# Design review: a helical minibinder against a SnoaL-like domain

The most distinctive feature of this site is a tryptophan: a broad, flat, mostly nonpolar side chain on a target loop, with much of the binder's surface gathered around it. The target is a SnoaL-like domain-containing protein from Bacteria, and the sequence shown may be only one domain of it. The binder is a minibinder of 89 residues, built mainly from helices.

Target sequence: MYHRIVRSRVLATFAHLNSHDYRSVVDTFSPHITHRFAGDHALGGMRHSRTAAQRWYERLFRLFPDLRFFVENIVVAGLPHHTQVAVQFRVELTDPVGERYENRVAQLIRIKWGKIVHIDLYEDTSKLVRLLTMLSDCGTTEASAAPITD

Starting binder sequence: KTDDDKEVERLMFKMADIFGQLMDASGGNPNVIFLSKYMVGYLDRKAAGLPVDDSQIDDYARRIGDTPEIKALLAELMDTFNRRVAILQ

Co-folded model of the target and the binder:
């Protein structure tokens, strides 16, 4: 029962992201969340607060206003004081030249007493960096900005 | 999701929040973790239609502490837990 409820909550966060309601997602975060996206790029680095994580989601949707999320697998382990979640999902968007872009993402989540305390994101970084370079070349200067850290 | 499923989810996250407040109020007392594990096991068995045992709930709760803050949190926890149990009948 507990794991099914956690799975349902995690699926609901992706539904929120698909409607661009990242505030509902951030509301599930601990104030002291650690939030990491692998790689040295505008979406990379590590955040150490809910406030910095919210700024990261704001950048994400400024860069990719048509971004869509498709959950493919969820694994839940542990108990309320220490719950680990692994999510495999695919993202889709239209790149600056009108072509379909997709990437596959592994997201590791740790939950403590119902709050997300850690997020660790991995995808094909070479593919993401090429997309960010295309955006920057087309005039989106935020695509080459320093990662959001605190 | 049914209305009962949404309410069970809401109550579960309410219980998780109360456990977090108990951890803070008790200075990290491990009986908060033991009580949470016991309640998860109880609710899983109840949902599966299996025999349940609540004999240790009061003992774990007493071991957490007896300050006014802890007593208030435990009272809210028990109310929330009992509401979840009632839905599973």
């Amino acid at each position: 029962m507990y794991h099914r409820i956690v799975r349902s909550r995690v699926l609901a966060t992706f539904a929120h992201l698909n409607s661009h309601d990242y505030r509902s997602v951030v509301d599930t975060f601990s104030p002291h969340i650690t939030h990491r996206f692998a790689g040295d790029h505008a979406l990379g680095g590590m955040r150490h607060s809910r406030t910095a994580a919210q700024r990261w989601y704001e950048r994400l949707f400024r860069l990719f206003p048509d971004l869509r999320f498709f959950v493919e697998n969820i694994v839940v382990a542990g108990l309320p004081h220490h719950t680990q979640v692994a999510v495999q999902f695919r993202v889709e968007l239209t790149d600056p030249v009108g072509e379909r872009y997709e990437n596959r993402v592994a997201q590791l989540i740790r939950i403590k007493w119902g709050k997300i305390v850690h997020i660790d994101l991995y995808e094909d970084t070479s593919k993401l960096v090429r997309l960010l370079t295309m955006l920057s070349d087309c005039g989106t200067t935020e695509a080459s900005a320093a990662p959001i850290t605190d | 999701k049914t209305d009962d499923d949404k309410e069970v989810e809401r109550l579960m996250f309410k219980m998780a929040d109360i456990f977090g407040q108990l951890m803070d109020a008790s200075g990290g007392n491990p009986n908060v973790i033991f009580l949470s594990k016991y309640m998860v096991g109880y609710l899983d068995r109840k949902a599966a239609g299996l025999p349940v045992d609540d004999s240790q709930i009061d003992d774990y709760a007493r071991r957490i502490g007896d300050t006014p803050e802890i007593k208030a949190l435990l009272a809210e926890l028990m109310d929330t837990f009992n509401r979840r149990v009632a839905i599973l009948q």

The tryptophan is the target's W113. In the starting model, the binder's A16, F19 and M23 on helix 1 and V32, I33 and S36 on helix 2 all lay against it. Beside it, the target's loop residues L79, P80 and H81 met the binder's K37, V40 and I33. The target's first helix supplied Y2, I5, S8 and R9, which faced the binder's K1, E9, M12 and F13. At the target's N-terminus, M1 met the binder's D44 and L88.

Every structure and every verdict on binding below was computed, and none has been tested at the bench. Each trial altered the best design so far, and its mutations were kept only if the result was predicted to be better.

## Trial 1: I33L

I33 sits on binder helix 2, where it touched the target's H81 and W113. The mutation replaced it with leucine, a side chain of the same size and greasiness but branched at a different point.

Consider I33L, which was predicted to worsen binding by a wide margin. The model no longer settled on a trustworthy complex, so there were no new contacts to read. Since size and polarity barely changed, the likeliest culprit is side-chain shape, though nothing in the contacts confirms it.

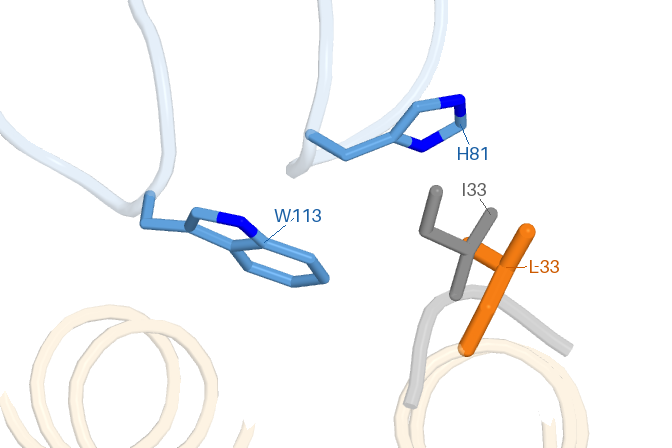
I33L beside the target's H81 and W113, with the old side chain in gray, the new one in orange and the target's residues in blue. Throughout, dashed lines are the polar contacts of just the one model drawn; the discussion ignores those that don't recur across predictions.

## Trial 2: F13D + F19I

Both positions are on binder helix 1. F13 lay against the target's I5, R9 and G114, while F19 lay against W113. One mutation put a negative charge in place of an aromatic ring, and the other swapped a ring for a smaller aliphatic side chain.

When tested in the model, F13D + F19I came out far behind the best design so far. No reliable placement on the target survived. Losing a large nonpolar side chain beside I5 probably hurt, but the two mutations came together and cannot be judged separately.

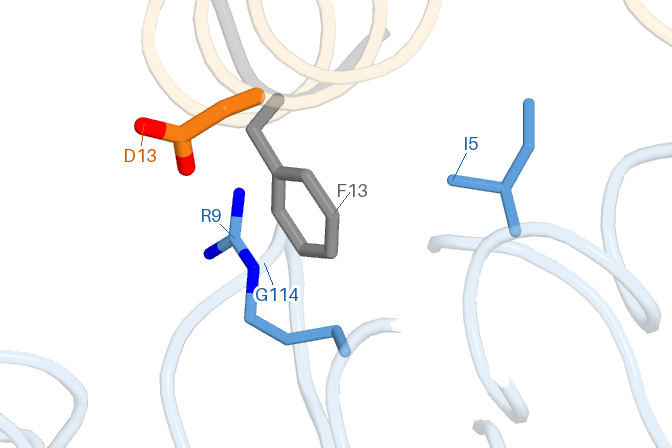
F13D, laid onto the earlier design's pose, near the target's I5, R9 and G114.

## Trial 3: D44E + A75D

D44, on binder helix 2, used its side chain to hydrogen-bond to the backbone of the target's M1. A75, on helix 4, had no steady contact with the target. D44E kept the negative charge on a longer side chain, and A75D added a new charge.

The D44E + A75D mutant was predicted to bind the target much less avidly than the best design so far. Here too the modelled complex lost its definition, leaving no contacts to compare. This trial alone could not say which mutation was responsible, or whether it took both.

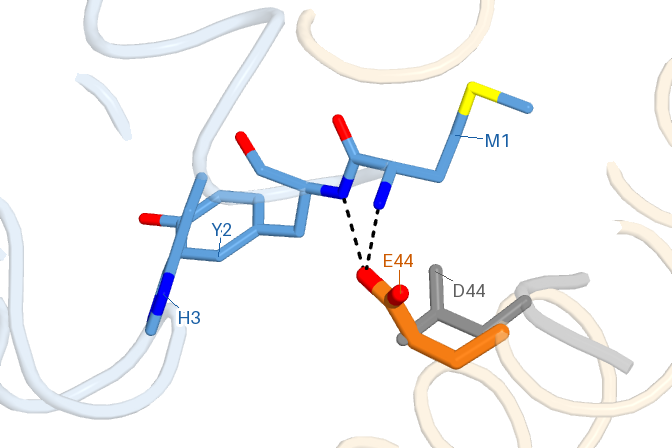
D44E near the target's M1, Y2 and H3.

## Trial 4: A16L

A16 sits in the middle of binder helix 1, where its small methyl group touched W113. Leucine at this position is still nonpolar but reaches considerably further.

When A16L was put into the binder, predicted affinity for the target rose by a large margin, and the mutation was carried forward. L16 now touched Y2, P80, W113 and G114, tying the target's first helix to both of its loops. In exchange, M12 let go of Y2 and V32 of W113. The likely reason for the gain is the extra nonpolar surface buried at the center of the site.

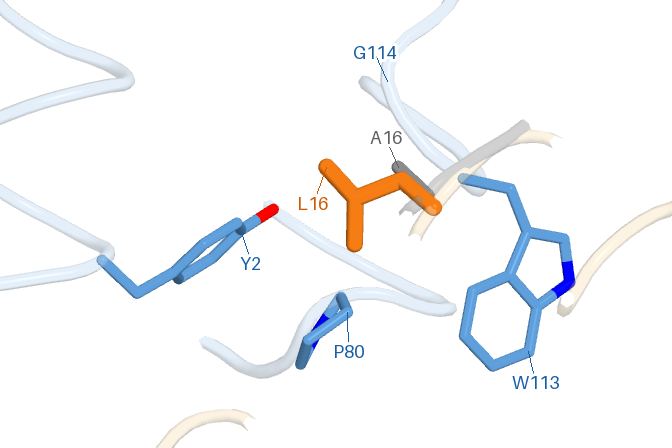
A16L among the target's Y2, P80, W113 and G114.

## Trial 5: F19D

F19 was now tested alone, in the design carrying L16. Its ring still lay against W113, and the mutation replaced it with a short, negatively charged side chain.

Consider F19D, which was predicted to worsen binding severely. D19 remained in contact with W113, while M12 regained Y2 and V32 regained W113, so a tally of contacts would have missed the problem. The probable cause is the character of the contact: a charged group is a poor partner for a largely nonpolar surface.

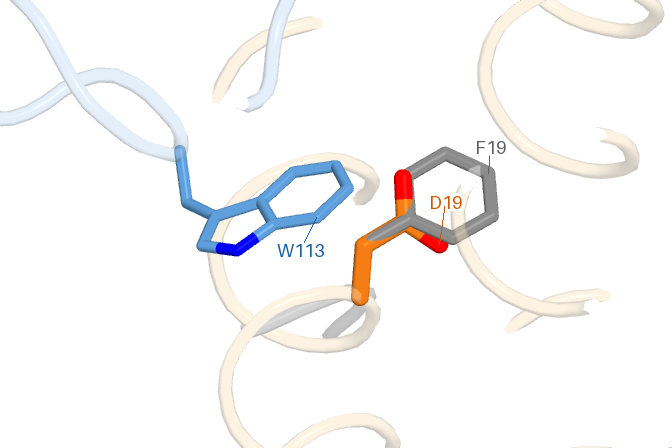
F19D against the target's W113.

## Trial 6: D44E

This trial took one mutation from the earlier D44E + A75D pair and made it alone, now with L16 in place. D44 hydrogen-bonded to the backbone of M1 and also rested against that residue.

When tested, D44E came out about level with the best design so far in the predictions, and it was not adopted. E44 kept both the hydrogen bond and the contact with M1. Aspartate and glutamate share the same charged group, which probably explains why the exchange was tolerated in this background.

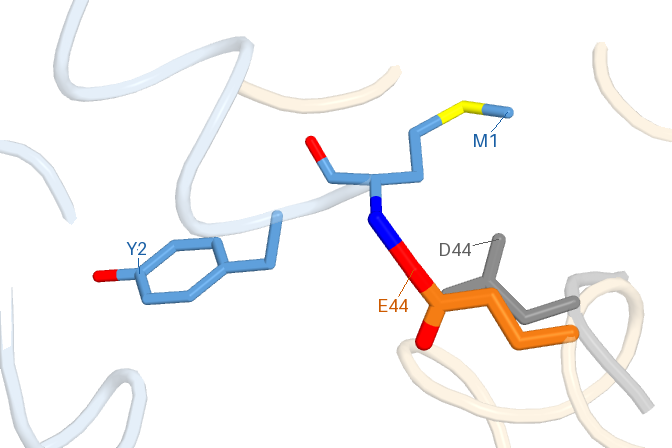
D44E near the target's M1 and Y2.

## Trial 7: F19M

Position 19 came up again, this time with methionine: long, flexible and nonpolar, but without the ring that lay on W113.

The F19M mutant was predicted to bind the target about as well as the best design so far, and F19 stayed. M19 still covered W113. Nearby, V32 gained contact with that tryptophan while M23 lost it. Together with F19D, this suggests that the position needs a sizeable nonpolar side chain more than it needs an aromatic one.

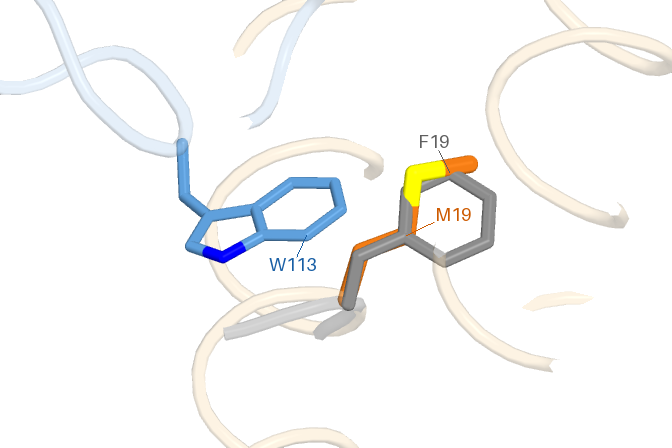
F19M against the target's W113.

## Trial 8: D17R + K37L

D17, on binder helix 1, only grazed W113. K37, on helix 2, lay along the target's L79. The mutations reversed the charge at position 17 and removed it at position 37.

When D17R + K37L went into the binder, predicted affinity for the target fell sharply. The model gave no dependable complex, and so no new contacts. Leucine might have been expected to suit L79, but with both charges altered at once, the fault cannot be assigned to either mutation.

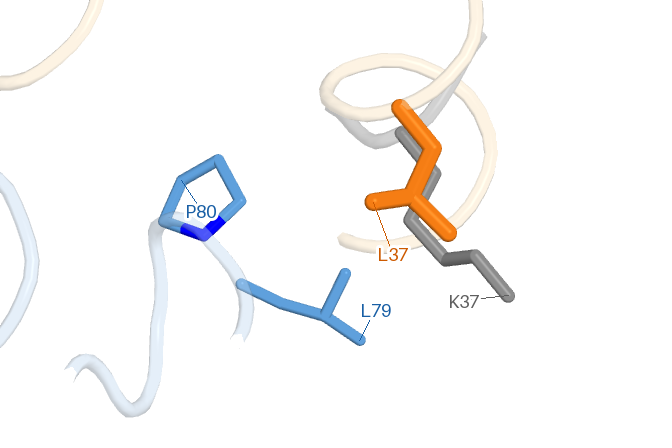
K37L near the target's L79 and P80.

## Trial 9: L74F + R83K

Both residues are on binder helix 4, and neither had a steady contact with the target. L74F enlarged a nonpolar side chain, while R83K exchanged one positive charge for another.

Consider L74F + R83K, which was predicted to leave binding roughly unchanged, so the best design so far stood. The new residues did not reach the target either. V32 picked up W113 as M23 dropped it, a small reshuffle around the same tryptophan. Mild changes away from the interface would be expected to have little effect.

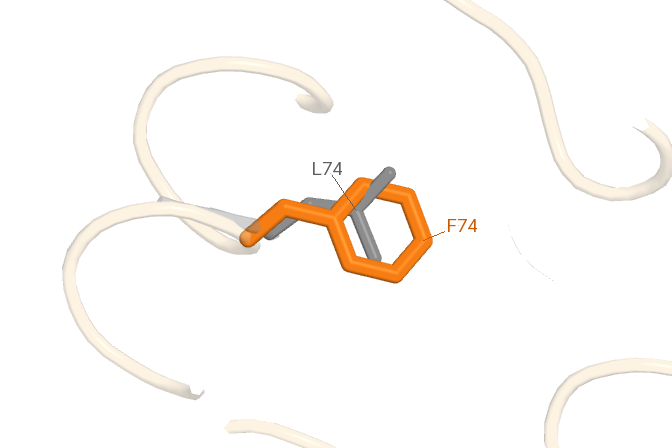
L74F, with no target residue close enough to be drawn.

## Trial 10: A75D + N82R

These positions are also on helix 4, away from the target. A75D introduced a negative charge and N82R a positive one.

When tested in the model, A75D + N82R came out ahead of the best design so far, a plain gain, and both mutations were carried forward. Neither new side chain touched the target. V32 gained W113, and E9 lost its contact with I5. Those shifts do not account for the improvement. An effect on the binder's own fold is possible but unproven, and the two mutations were never separated.

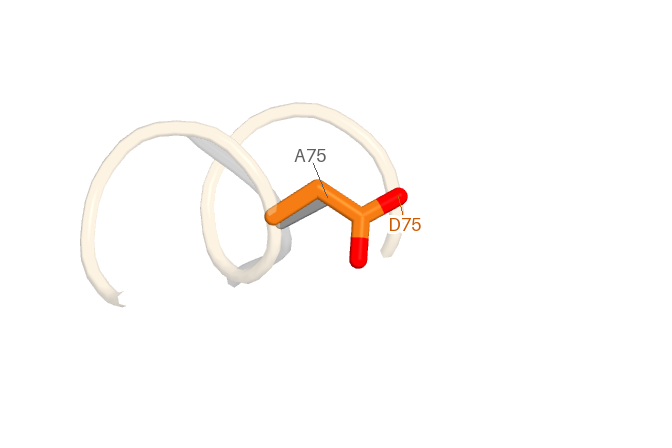
A75D, with no target residue close enough to be drawn.

## Trial 11: K1M + E9A

K1, at the start of the binder, no longer had a steady contact with the target, although it had hydrogen-bonded to S8 in the starting design. E9, on helix 1, formed a salt bridge with the target's R9. The mutations removed both charges.

The K1M + E9A mutant was predicted to bind the target less avidly than the best design so far. M1 of the binder made only a faint contact with S8, and A9 a faint one with I5. Loss of the salt bridge is the natural suspect, though this pair alone could not prove it.

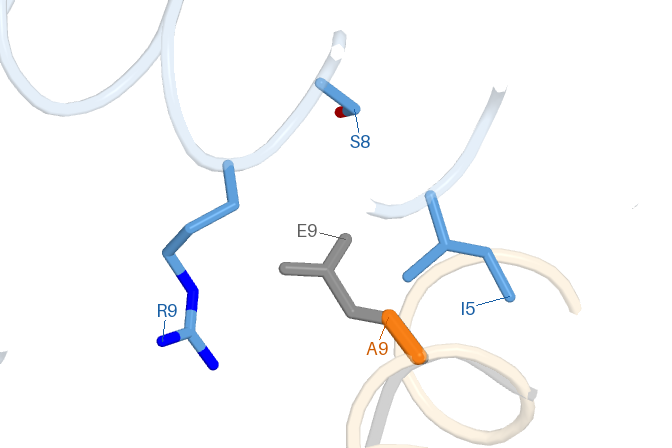
E9A near the target's I5, S8 and R9.

## Trial 12: E9Y + M23I

E9 still held its salt bridge to R9, and M23 lay on W113. Tyrosine offered a large polar ring in place of a charge, and isoleucine a more compact nonpolar side chain in place of methionine.

When E9Y + M23I went into the binder, predicted affinity for the target dropped steeply. Y9 touched I5 and R9 and hydrogen-bonded to R9, and I23 stayed on W113, but V32 came away from it. A neutral hydrogen bond may not replace an ionic pair, although M23I could share the blame.

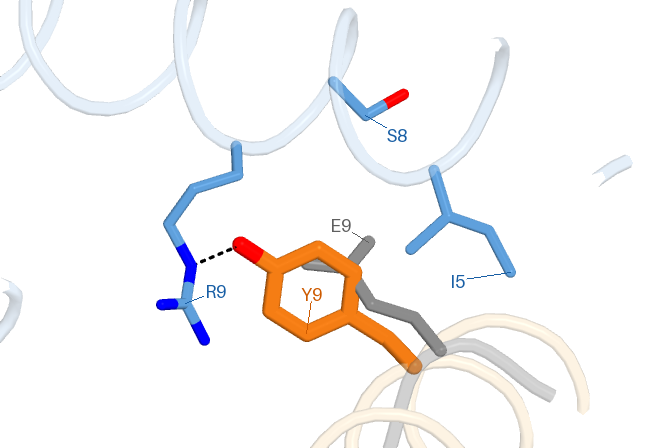
E9Y near the target's I5, S8 and R9.

## Trial 13: E9A

Here the alanine mutation at position 9 was made alone, removing the partner of the target's R9 and leaving K1 untouched.

Consider E9A, which was predicted to worsen binding, a plain loss. A9 scarcely reached I5, and D44 gained a hydrogen bond to the backbone of Y2 that did not make up the difference. The result matched the direction of K1M + E9A, so E9A is enough to cause a loss by itself. The missing negative charge opposite R9 is the likely reason.

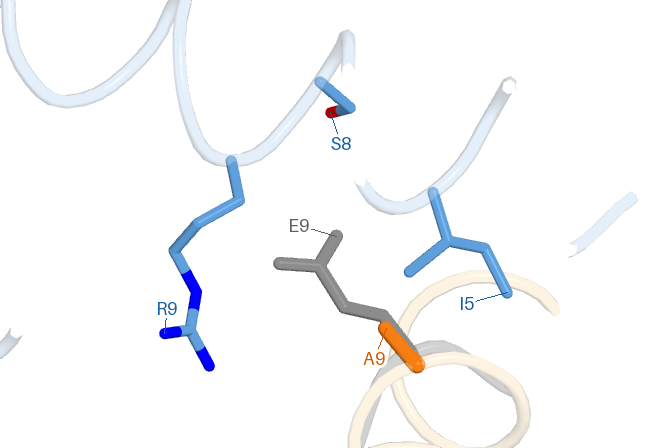
E9A, made alone, near the target's I5, S8 and R9.

## Trial 14: K1M + K37A

K1 had no steady contact with the target, while K37 lay along L79. Methionine removed the charge at position 1, and alanine removed both charge and length at position 37.

When tested, K1M + K37A came out far behind the best design so far in the predictions. M1 of the binder brushed S8, and A37 had only a marginal contact with L79. The shortened side chain at position 37 looked the likelier cause, but the pair left that open.

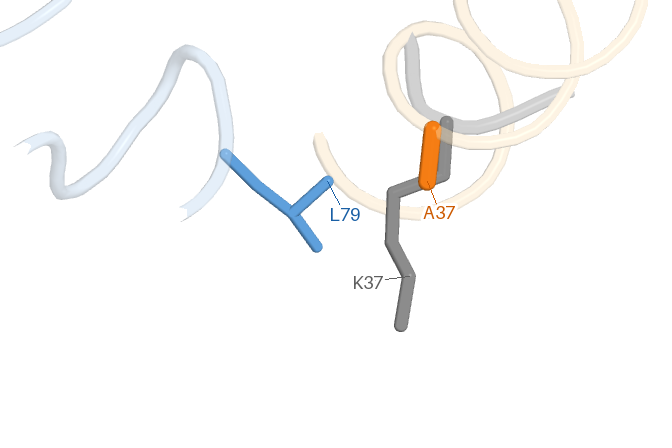
K37A, made together with K1M, near the target's L79.

## Trial 15: K37A

The same alanine was then tried without K1M, so that only the lysine lying along L79 was lost.

The K37A mutant was predicted to bind the target much less avidly than the best design so far. A37 barely met L79, and M23 also lost its contact with W113. K37A is therefore damaging without any help from K1M. Lysine's long carbon chain can cover a nonpolar neighbor in a way that alanine's methyl group cannot, which probably explains much of the loss.

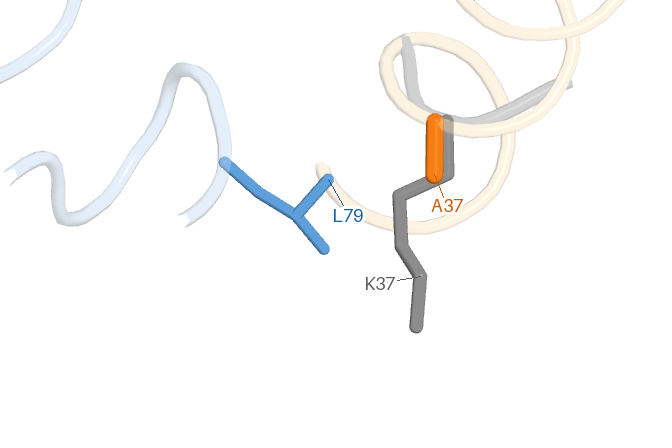
K37A, made alone, near the target's L79.

## Trial 16: E9L

E9 still paired with R9. Leucine kept a fair amount of bulk at the position but gave up the charge, and the nonpolar I5 was close by.

When E9L was put into the binder, predicted affinity for the target fell by a large margin. L9 did settle against I5, but the salt bridge was gone. A greasy contact with I5 apparently could not repay the lost charge pairing with R9.

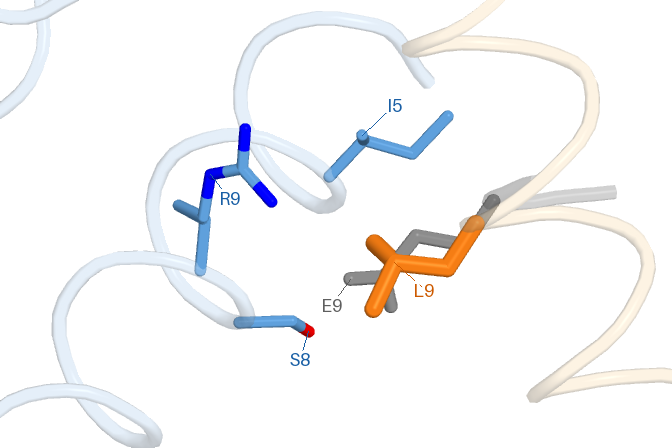
E9L near the target's I5, S8 and R9.

## Trial 17: A61L + T67S

A61, on binder helix 3, and T67, in a loop, both lacked steady contact with the target. One mutation added nonpolar bulk, and the other trimmed a methyl group.

Consider A61L + T67S, which was predicted to worsen binding, clearly though not drastically. Neither new residue touched the target. D44 gained contact with M1, while V32 lost W113. These shifts do not explain the result, and the two mutations cannot be told apart.

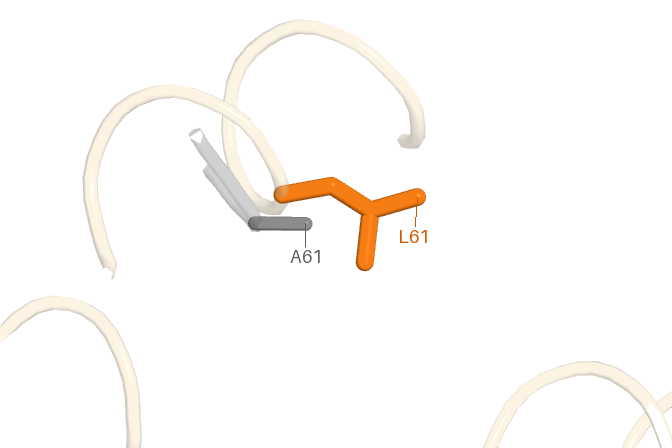
A61L, with no target residue close enough to be drawn.

## Trial 18: E9D

The last mutation at position 9 was the most conservative: aspartate carries the same negative charge as glutamate on a shorter side chain.

When tested in the model, E9D came out behind the best design so far. D9 touched I5 but no longer formed the salt bridge with R9, and K37 lost its contact with L79. The right charge was present, so the shorter reach is the probable reason.

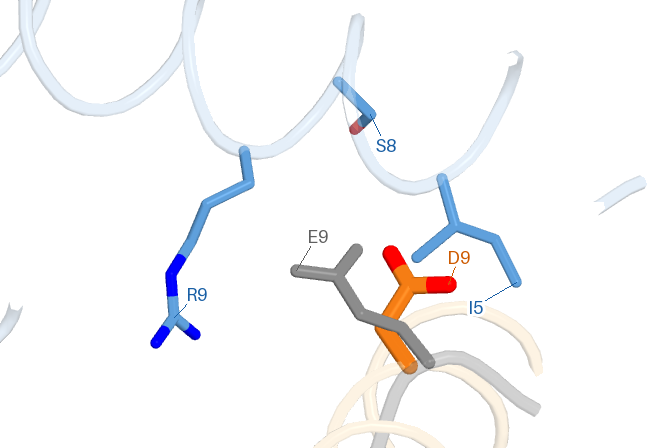
E9D near the target's I5, S8 and R9.

## The design that came through

The overall best was the starting binder with A16L, A75D and N82R. It was predicted to bind far better than the start, with a confidently modelled interface.

Final binder sequence: KTDDDKEVERLMFKMLDIFGQLMDASGGNPNVIFLSKYMVGYLDRKAAGLPVDDSQIDDYARRIGDTPEIKALLDELMDTFRRRVAILQ

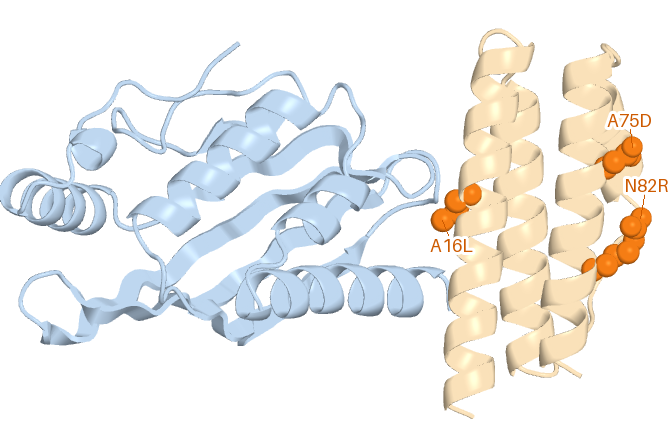
The whole final complex, with the target in pale blue, the binder in pale orange and the side chains that differ from the start as orange spheres.

## What this target wants from a binder

The predictions favor a nonpolar surface built around the target's W113. Position 16 should carry a leucine, which reaches W113 and its neighbors where alanine could not. Position 19 should be large and nonpolar: phenylalanine and methionine did about equally well, while aspartate was heavily penalized. Isoleucine is best kept at 33, since even leucine fared badly there. F13 is also worth keeping, although its only replacement was tested alongside another mutation.

At the edges, the needs are more specific. Position 9 calls for glutamate, with both the charge and the length to pair with the target's R9. Alanine, leucine and aspartate all lost that salt bridge and were all predicted to be weaker, as was tyrosine when paired with M23I. Position 37 favors lysine lying along L79; alanine was far worse, and leucine failed in a pair that leaves its own part unclear. Position 44 accepts aspartate or glutamate near M1, at least once L16 is present.

Away from the interface, A75D and N82R helped as a pair for reasons the contacts do not show, and A61L + T67S hurt just as obscurely. The predictions therefore advise against charge on W113, against shortening the side chains that meet R9 and L79, and against assuming that a residue far from the target is free to change.